Designing a minibinder against a terminase large subunit domain

The target is a terminase large subunit domain-containing protein from Gammaproteobacteria, and the sequence used here may be just one domain of it. Its site consists of an exposed strand, the loops at either end, and neighbouring side chains, many of them hydrophobic.

Target sequence: QANFLQMEKKFRAFVAGFGSGKTWVGCSSLCNKAWEFPKVPLGYFAPTYPQIRDIFFPTIEEVAFDWGLKTKVYETNKEVDIYYGRQYRTTIICRSMV

Starting binder, 87 residues: QRRSIRGDKFILTLPDGSEGVKVVPDPKSKEFKVKVASRSELAKHGLSHDDAIFEIVRFLQELGGLYEMDVEEEDNRLSVRIRRIAQ

Computed backbone of the complex, before any changes:
Amino acid sequence: QANFLQMEKKFRAFVAGFGSGKTWVGCSSLCNKAWEFPKVPLGYFAPTYPQIRDIFFPTIEEVAFDWGLKTKVYETNKEVDIYYGRQYRTTIICRSMV
Amino acid sequence: QRRSIRGDKFILTLPDGSEGVKVVPDPKSKEFKVKVASRSELAKHGLSHDDAIFEIVRFLQELGGLYEMDVEEEDNRLSVRIRRIAQ
């Protein structure tokens, strides 16, 4: 409960509802923000953890590559670090409702 | 507290009858008007701003689609901006 949103005082998040066809659009938006606003924390909320593990992680990796960005996925922490070359840009914190 | 959903409108009513969270679509844009009770008001009922954010996310997921949500907490107030990105 308290750990659900243990984030900074300011953050930007994307919320995806039921109907997974929106993942690519959400990932594109996240990459856009990672490119424009370095060091601004990002979030991705999905209904279930399998949607994060099985859909979001592969999708964000593919989309980030198309944007010239690199990702490092931390499945245990539910986080994705975004880099431009060796330059750290931001981290996407992923949370599920269940 | 009590959740009320009417179309794209969400209200979380606190035990004393006041509104803890209110999310209403703006008819002229893809944004929502969002009002969240102060930290001190929510705390009277054992709730936090994290609880308010959880309920907003839950509502948006049930509503369906994709949303961008900007959250900023400053002192006693929580500011949330919501914009629908895709249906």
């Amino acid at each position: 409960q308290a750990n659900f949103l243990q984030m900074e005082k300011k953050f930007r998040a994307f919320v995806a509802g039921f109907g997974s066809g929106k993942t690519w659009v959400g990932c594109s938006s996240l990459c856009n923000k990672a490119w424009e606003f370095p060091k601004v924390p990002l979030g991705y909320f999905a209904p279930t953890y399998p949607q994060i593990r099985d859909i979001f992680f592969p999708t964000i990796e593919e989309v980030a590559f198309d944007w010239g960005l690199k990702t490092k996925v931390y499945e245990t922490n539910k986080e994705v670090d975004i880099y431009y070359g060796r330059q750290y840009r931001t981290t996407i914190i992923c949370r599920s409702m269940v | 507290q009590r959740r009320s959903i009417r179309g794209d409108k969400f209200i979380l009513t606190l035990p004393d009858g006041s509104e803890g969270v209110k999310v209403v679509p703006d008819p002229k844009s893809k944004e929502f008007k969002v009002k969240v009770a102060s930290r001190s008001e929510l705390a009277k009922h054992g709730l936090s701003h994290d609880d308010a954010i959880f309920e907003i996310v839950r509502f948006l997921q049930e509503l369906g689609g994709l949303y961008e949500m900007d959250v900023e907490e400053e002192d006693n107030r929580l500011s949330v901006r919501i914009r629908r990105i895709a249906q």

The binder's fifth strand pairs with the target strand through backbone hydrogen bonds from Tyr67, Met69, Val71 and Glu73. Alongside it, the binder's second helix lies against the target's Phe4, Leu5, Val15, Phe45 and Met97.

All structures here are computed, and so is every judgment of whether an edit strengthens, weakens or maintains binding. Each mutant is made from the best design so far and compared with it, and edited residues always belong to the binder.

The first mutant has arginine in place of Gln61 and valine in place of Glu68, and it is inferior by the score. Gln61 had touched the target's Val15, Gly17, Pro47 and Met97 and hydrogen-bonded to the backbone of its Ala46. Glu68 had rested on the target's Phe14 and formed a salt bridge with its Lys33. The mutant cannot be placed reliably, so its contacts are unknown. Either a long cation in a largely nonpolar spot or the removal of the bridging charge could be responsible.

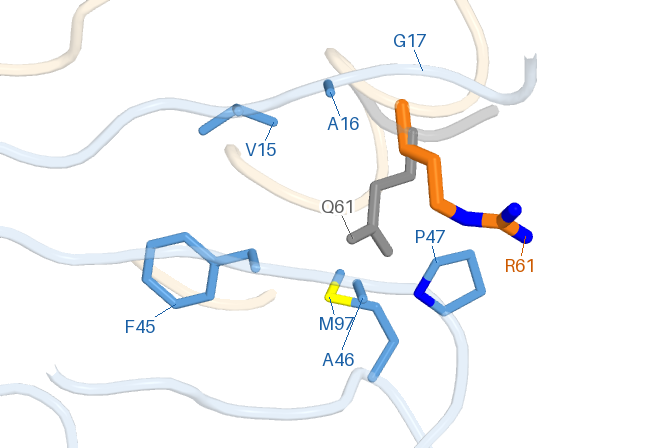
Arginine in place of Gln61 near the target's Val15, Ala46, Pro47 and Met97, with the old side chain gray, the new one orange and target residues blue. Each close-up shows one of several predicted models, with close polar atoms joined by dashes; some don't hold up in repeat predictions, and the text doesn't count them.

With asparagine in place of Asp51, predicted binding is essentially unchanged. Both side chains only graze the target's Gln1, so the charge here probably matters little. The starting design is kept.

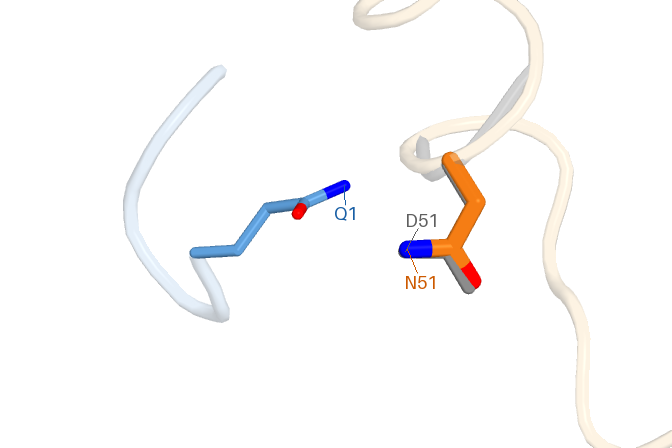
Asparagine in place of Asp51, beside the target's Gln1.

Methionine in place of Glu68, together with lysine in place of Ile85, reduces predicted binding. Both original residues lay against the target's Phe14, and no dependable arrangement emerges without them. Methionine cannot form the salt bridge to the target's Lys33, while lysine puts a charge where a hydrophobic contact was. Either might contribute.

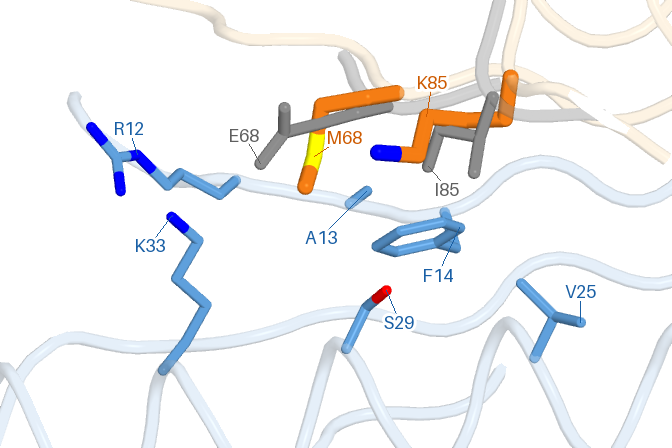
Methionine in place of Glu68 and lysine in place of Ile85, with the target's Phe14 and Lys33.

Next come glycine in place of Glu72 and glutamate in place of Gln87, which leave predicted binding about level. Contact with the target's Lys10 dwindles, and the backbone hydrogen bond from position 87 to its Lys22 disappears. Meanwhile the binder's Asp50 and Ile53 gain contacts with the target's N-terminal loop, perhaps compensating. Neither edit is retained.

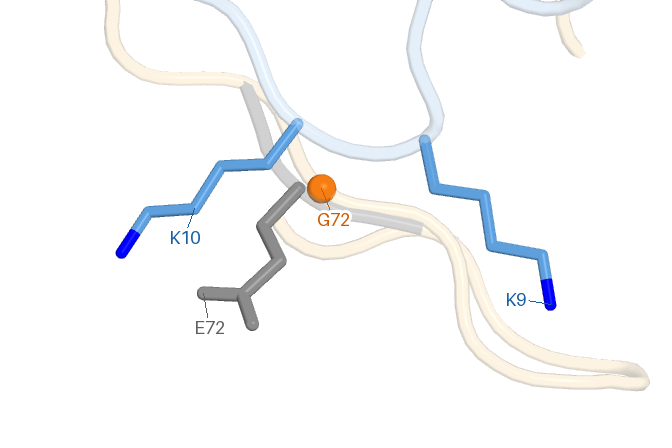
Glycine in place of Glu72, near the target's Lys9 and Lys10.

The mutant with lysine in place of Gln61 and tryptophan in place of Leu66 is far inferior by the score. Leu66 had nestled among the target's Ala16, Lys22, Val25 and Gly26, a space that may be too small for an indole ring. Position 61 also receives a positive charge again. The modelled complex is too uncertain to separate these explanations.

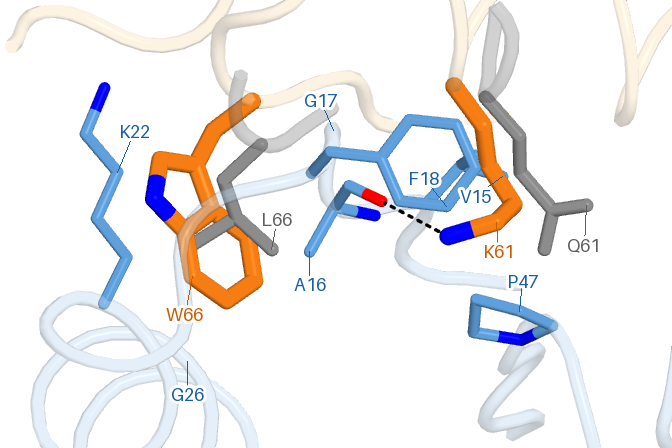
Lysine in place of Gln61 and tryptophan in place of Leu66, with the target's Val15, Ala16, Lys22 and Pro47.

Arginine in place of Gln61, now paired with aspartate in place of Glu73, sharply reduces predicted binding and leaves the binder's placement unresolved. Glu73 had bonded to the target's Lys9 through its backbone, which aspartate could in principle also do. Suspicion therefore falls on arginine, although aspartate's lower preference for strands may add to the damage.

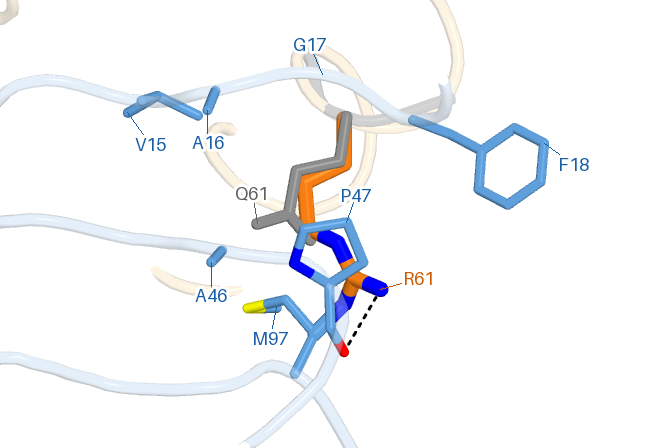
Arginine in place of Gln61, among the target's Val15, Gly17, Phe18 and Met97.

Predicted binding is reduced by isoleucine in place of Gly65 with glutamine in place of Glu73. The original residues made backbone hydrogen bonds at opposite ends of the paired strand, to the target's Gly17 and Lys9 respectively. No trustworthy model of the new contacts is available. Glycine permits loop conformations that isoleucine resists, which is one plausible cause.

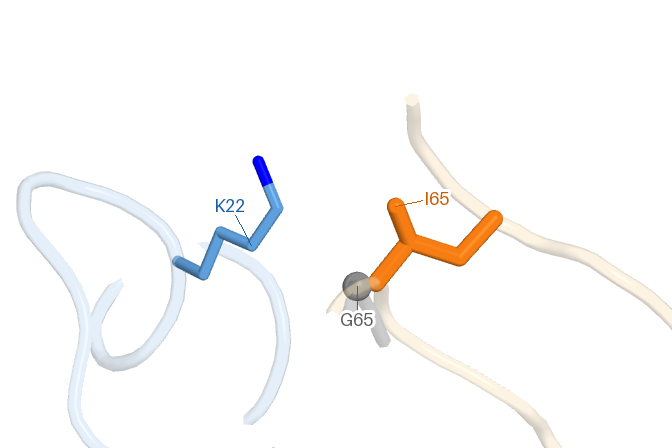
Isoleucine in place of Gly65, near the target's Lys22.

Threonine in place of Leu60 is inferior by the score. Leucine had pressed against the target's Val15, and with threonine the binder finds no well-defined position. Because this edit stands alone, the loss can be assigned to it. A shorter, more polar side chain probably covers the valine poorly, and threonine also suits a helix less well.

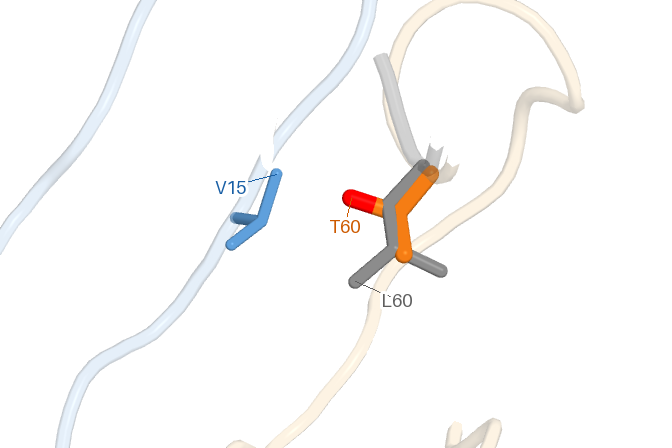
Threonine in place of Leu60, beside the target's Val15.

With leucine in place of Phe54 and lysine in place of Glu68, predicted binding is reduced. Phe54 had contacted the target's Phe4 and Met97, and the uncertain model cannot tell us whether leucine reaches them. Lysine at 68 would face the target's Lys33 with a like charge. Each mutant that removes Glu68 has lost ground, though always with a second edit present.

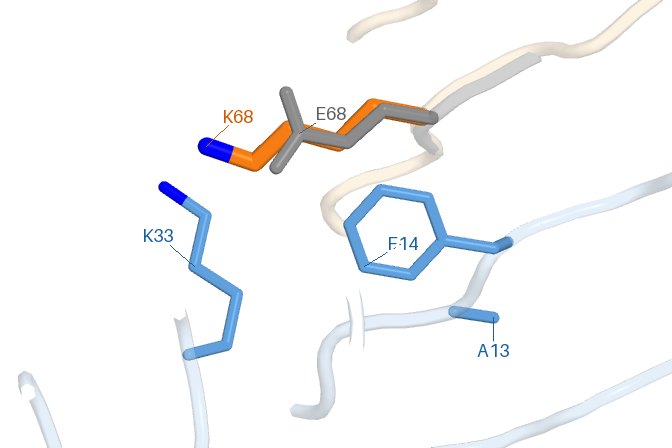
Lysine in place of Glu68, with the target's Ala13, Phe14 and Lys33.

Glutamate in place of Asp50 makes little difference to predicted binding. The longer acid still touches the target's Leu5, while the binder's Asp70 and Glu72 lose packing against the target's Arg12 and Lys10. The extra length brings no evident benefit, and the starting design remains the best design so far.

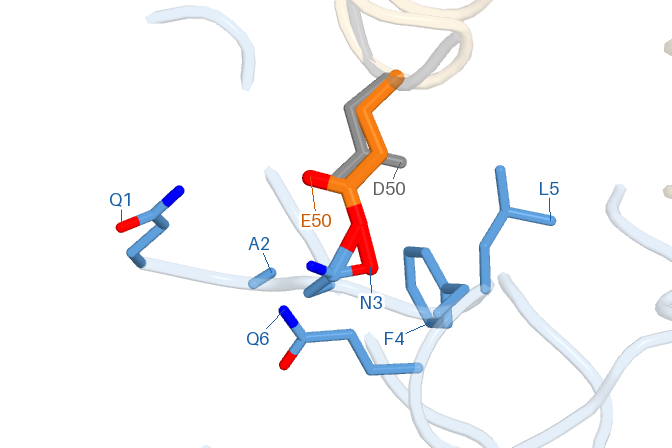
Glutamate in place of Asp50, along the target's Gln1 to Gln6.

Methionine in place of Phe54, combined with asparagine in place of Gln87, is superior by the score. Met54 keeps the contact with the target's Phe4 and trades its Met97 for its Ala2, while Asn87 gives up the hydrogen bond to the target's Lys22. The binder's Asp50 gains a contact with target Asn3 and a hydrogen bond to the backbone of target Leu5. Binder Ile53 reaches target Phe11, although binder Gln61 loses packing on target Gly17 and Pro47. Flexible methionine may let the helix settle against the N-terminal loop, but neither edit is tested alone. Both are carried forward.

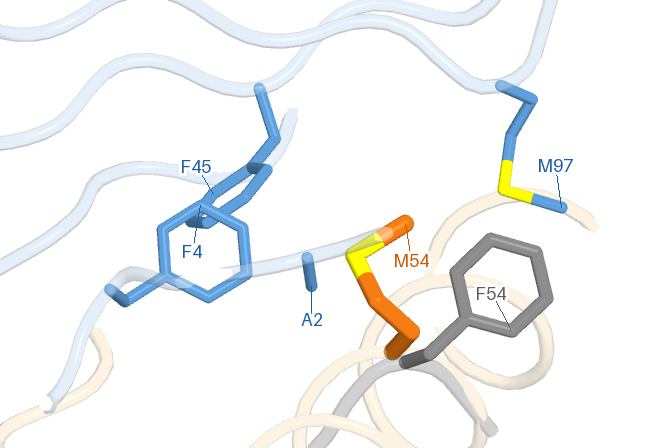
Methionine in place of Phe54, with the target's Ala2, Phe4, Phe45 and Met97.

Asparagine in place of Glu62 leaves predicted binding much the same. It lies against the target's Phe18, which glutamate only brushed, but that added contact yields no clear advantage. Glu62 stays.

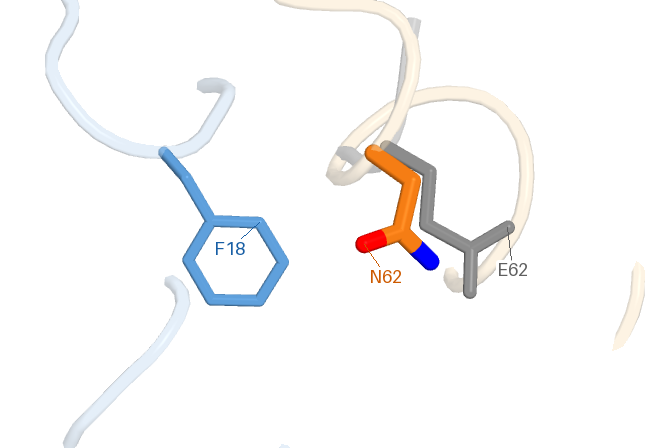
Asparagine in place of Glu62, beside the target's Phe18.

Lysine in place of Gln61 with methionine in place of Asp70 greatly reduces predicted binding. In the best design so far, Gln61 touches the target's Phe18 and Met97 and hydrogen-bonds to the backbones of its Phe18 and Ala46, while Asp70 forms a salt bridge with its Arg12. The mutant has no credible modelled fit. Methionine cannot supply that bridge, and a cation at 61 again accompanies a loss.

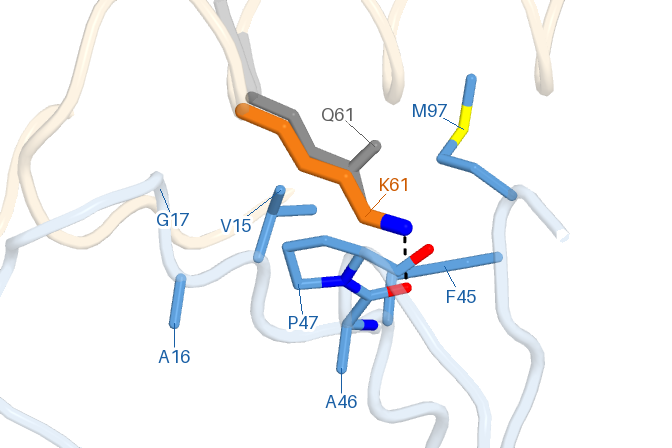
Lysine in place of Gln61, with the target's Val15, Ala46, Pro47 and Met97.

Valine in place of Gln61 improves predicted binding. It forfeits the hydrogen bond to the target's Ala46, but keeps the backbone bond to its Phe18 and contacts its Gly17, Phe18, Pro47 and Met97. The binder's strand gains contacts with the target's Ala13, Phe14 and Ser29, while a few others lapse. This pocket appears to prefer a compact nonpolar group, which would also fit the results with arginine and lysine. Val61 is adopted.

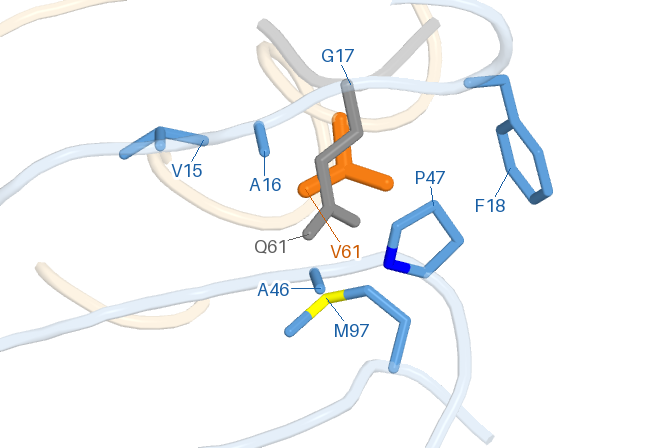
Valine in place of Gln61, among the target's Gly17, Phe18, Pro47 and Met97.

The mutant with tyrosine in place of Pro25 and phenylalanine in place of His49 is superior by the score. Binder position 25 has no lasting target contact before or after. Phe49 rests on the target's Leu5, which histidine scarcely reached, and the binder's Ile53 and Glu73 let go of that leucine. Binder Met54 also gains target Phe45, and binder Asp50 bonds to the backbone of target Asn3. Hydrophobic cover for the leucine is a likely explanation, though Tyr25 could act through the binder's fold. Both edits are kept.

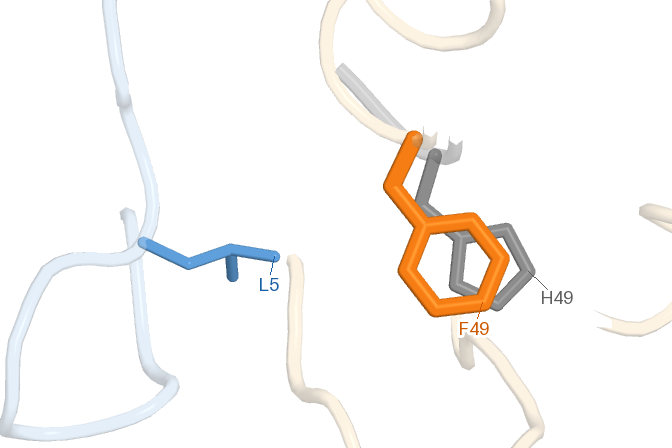
Phenylalanine in place of His49, beside the target's Leu5.

With isoleucine in place of Tyr67, predicted binding is improved. The backbone hydrogen bond to the target's Val15 persists, and the only gain is between binder Glu62 and target Phe18. These contacts do little to explain the result, though isoleucine's preference for strands may help. Ile67 is kept.

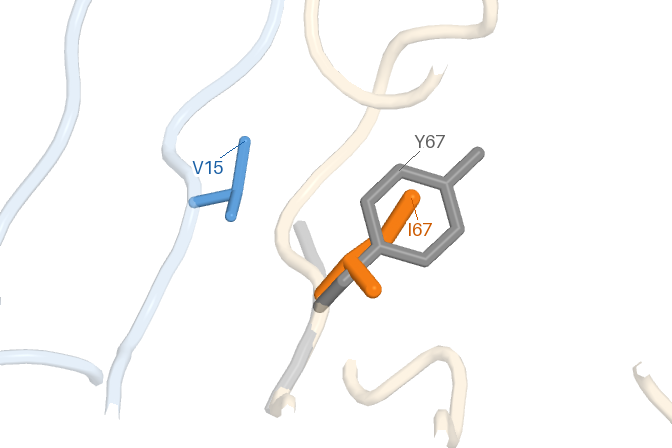
Isoleucine in place of Tyr67, next to the target's Val15.

This is the best design overall, far superior to the start by the score and with a confidently predicted interface. It carries Tyr25, Phe49, Met54, Val61, Ile67 and Asn87.

Final sequence: QRRSIRGDKFILTLPDGSEGVKVVYDPKSKEFKVKVASRSELAKHGLSFDDAIMEIVRFLVELGGLIEMDVEEEDNRLSVRIRRIAN

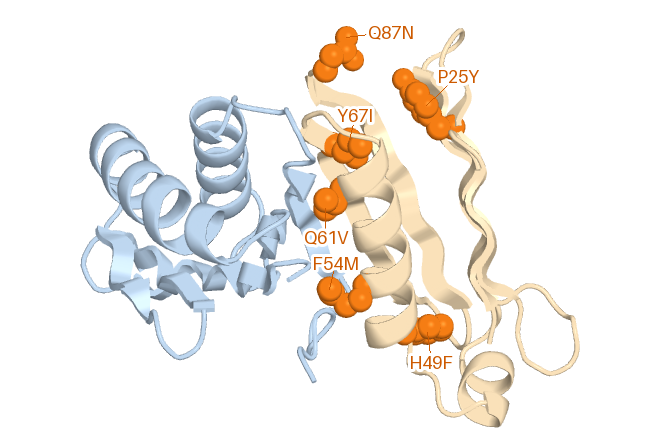
The whole final complex, with the target pale blue, the binder pale orange and side chains that differ from the start as orange spheres.

For this target, the predictions favor a binder that pairs a strand with the target's Lys9, Phe11, Ala13 and Val15, using the backbones of binder positions 73, 71, 69 and 67. Isoleucine is preferred to tyrosine at 67. The favored design retains Gly65 and Leu66 at the start of this strand, and acids at 68, 70, 72 and 73 that meet the target's Lys33, Arg12 and Lys9, although their individual contributions are not isolated.

On the binder's helix, the predictions favor hydrophobic side chains: Phe49 against target Leu5, Ile53 and Met54 against target Phe4, Val57 and Leu60 against target Val15, and a compact Val61 between target Phe18, Pro47 and Met97. Positions 50, 51 and 62 tolerate the conservative polar edits tried. The predictions argue against threonine at 60 and, on the evidence of paired edits, against long cations at 61, bulky residues at 65 or 66, and removal of the acids at 68 or 70.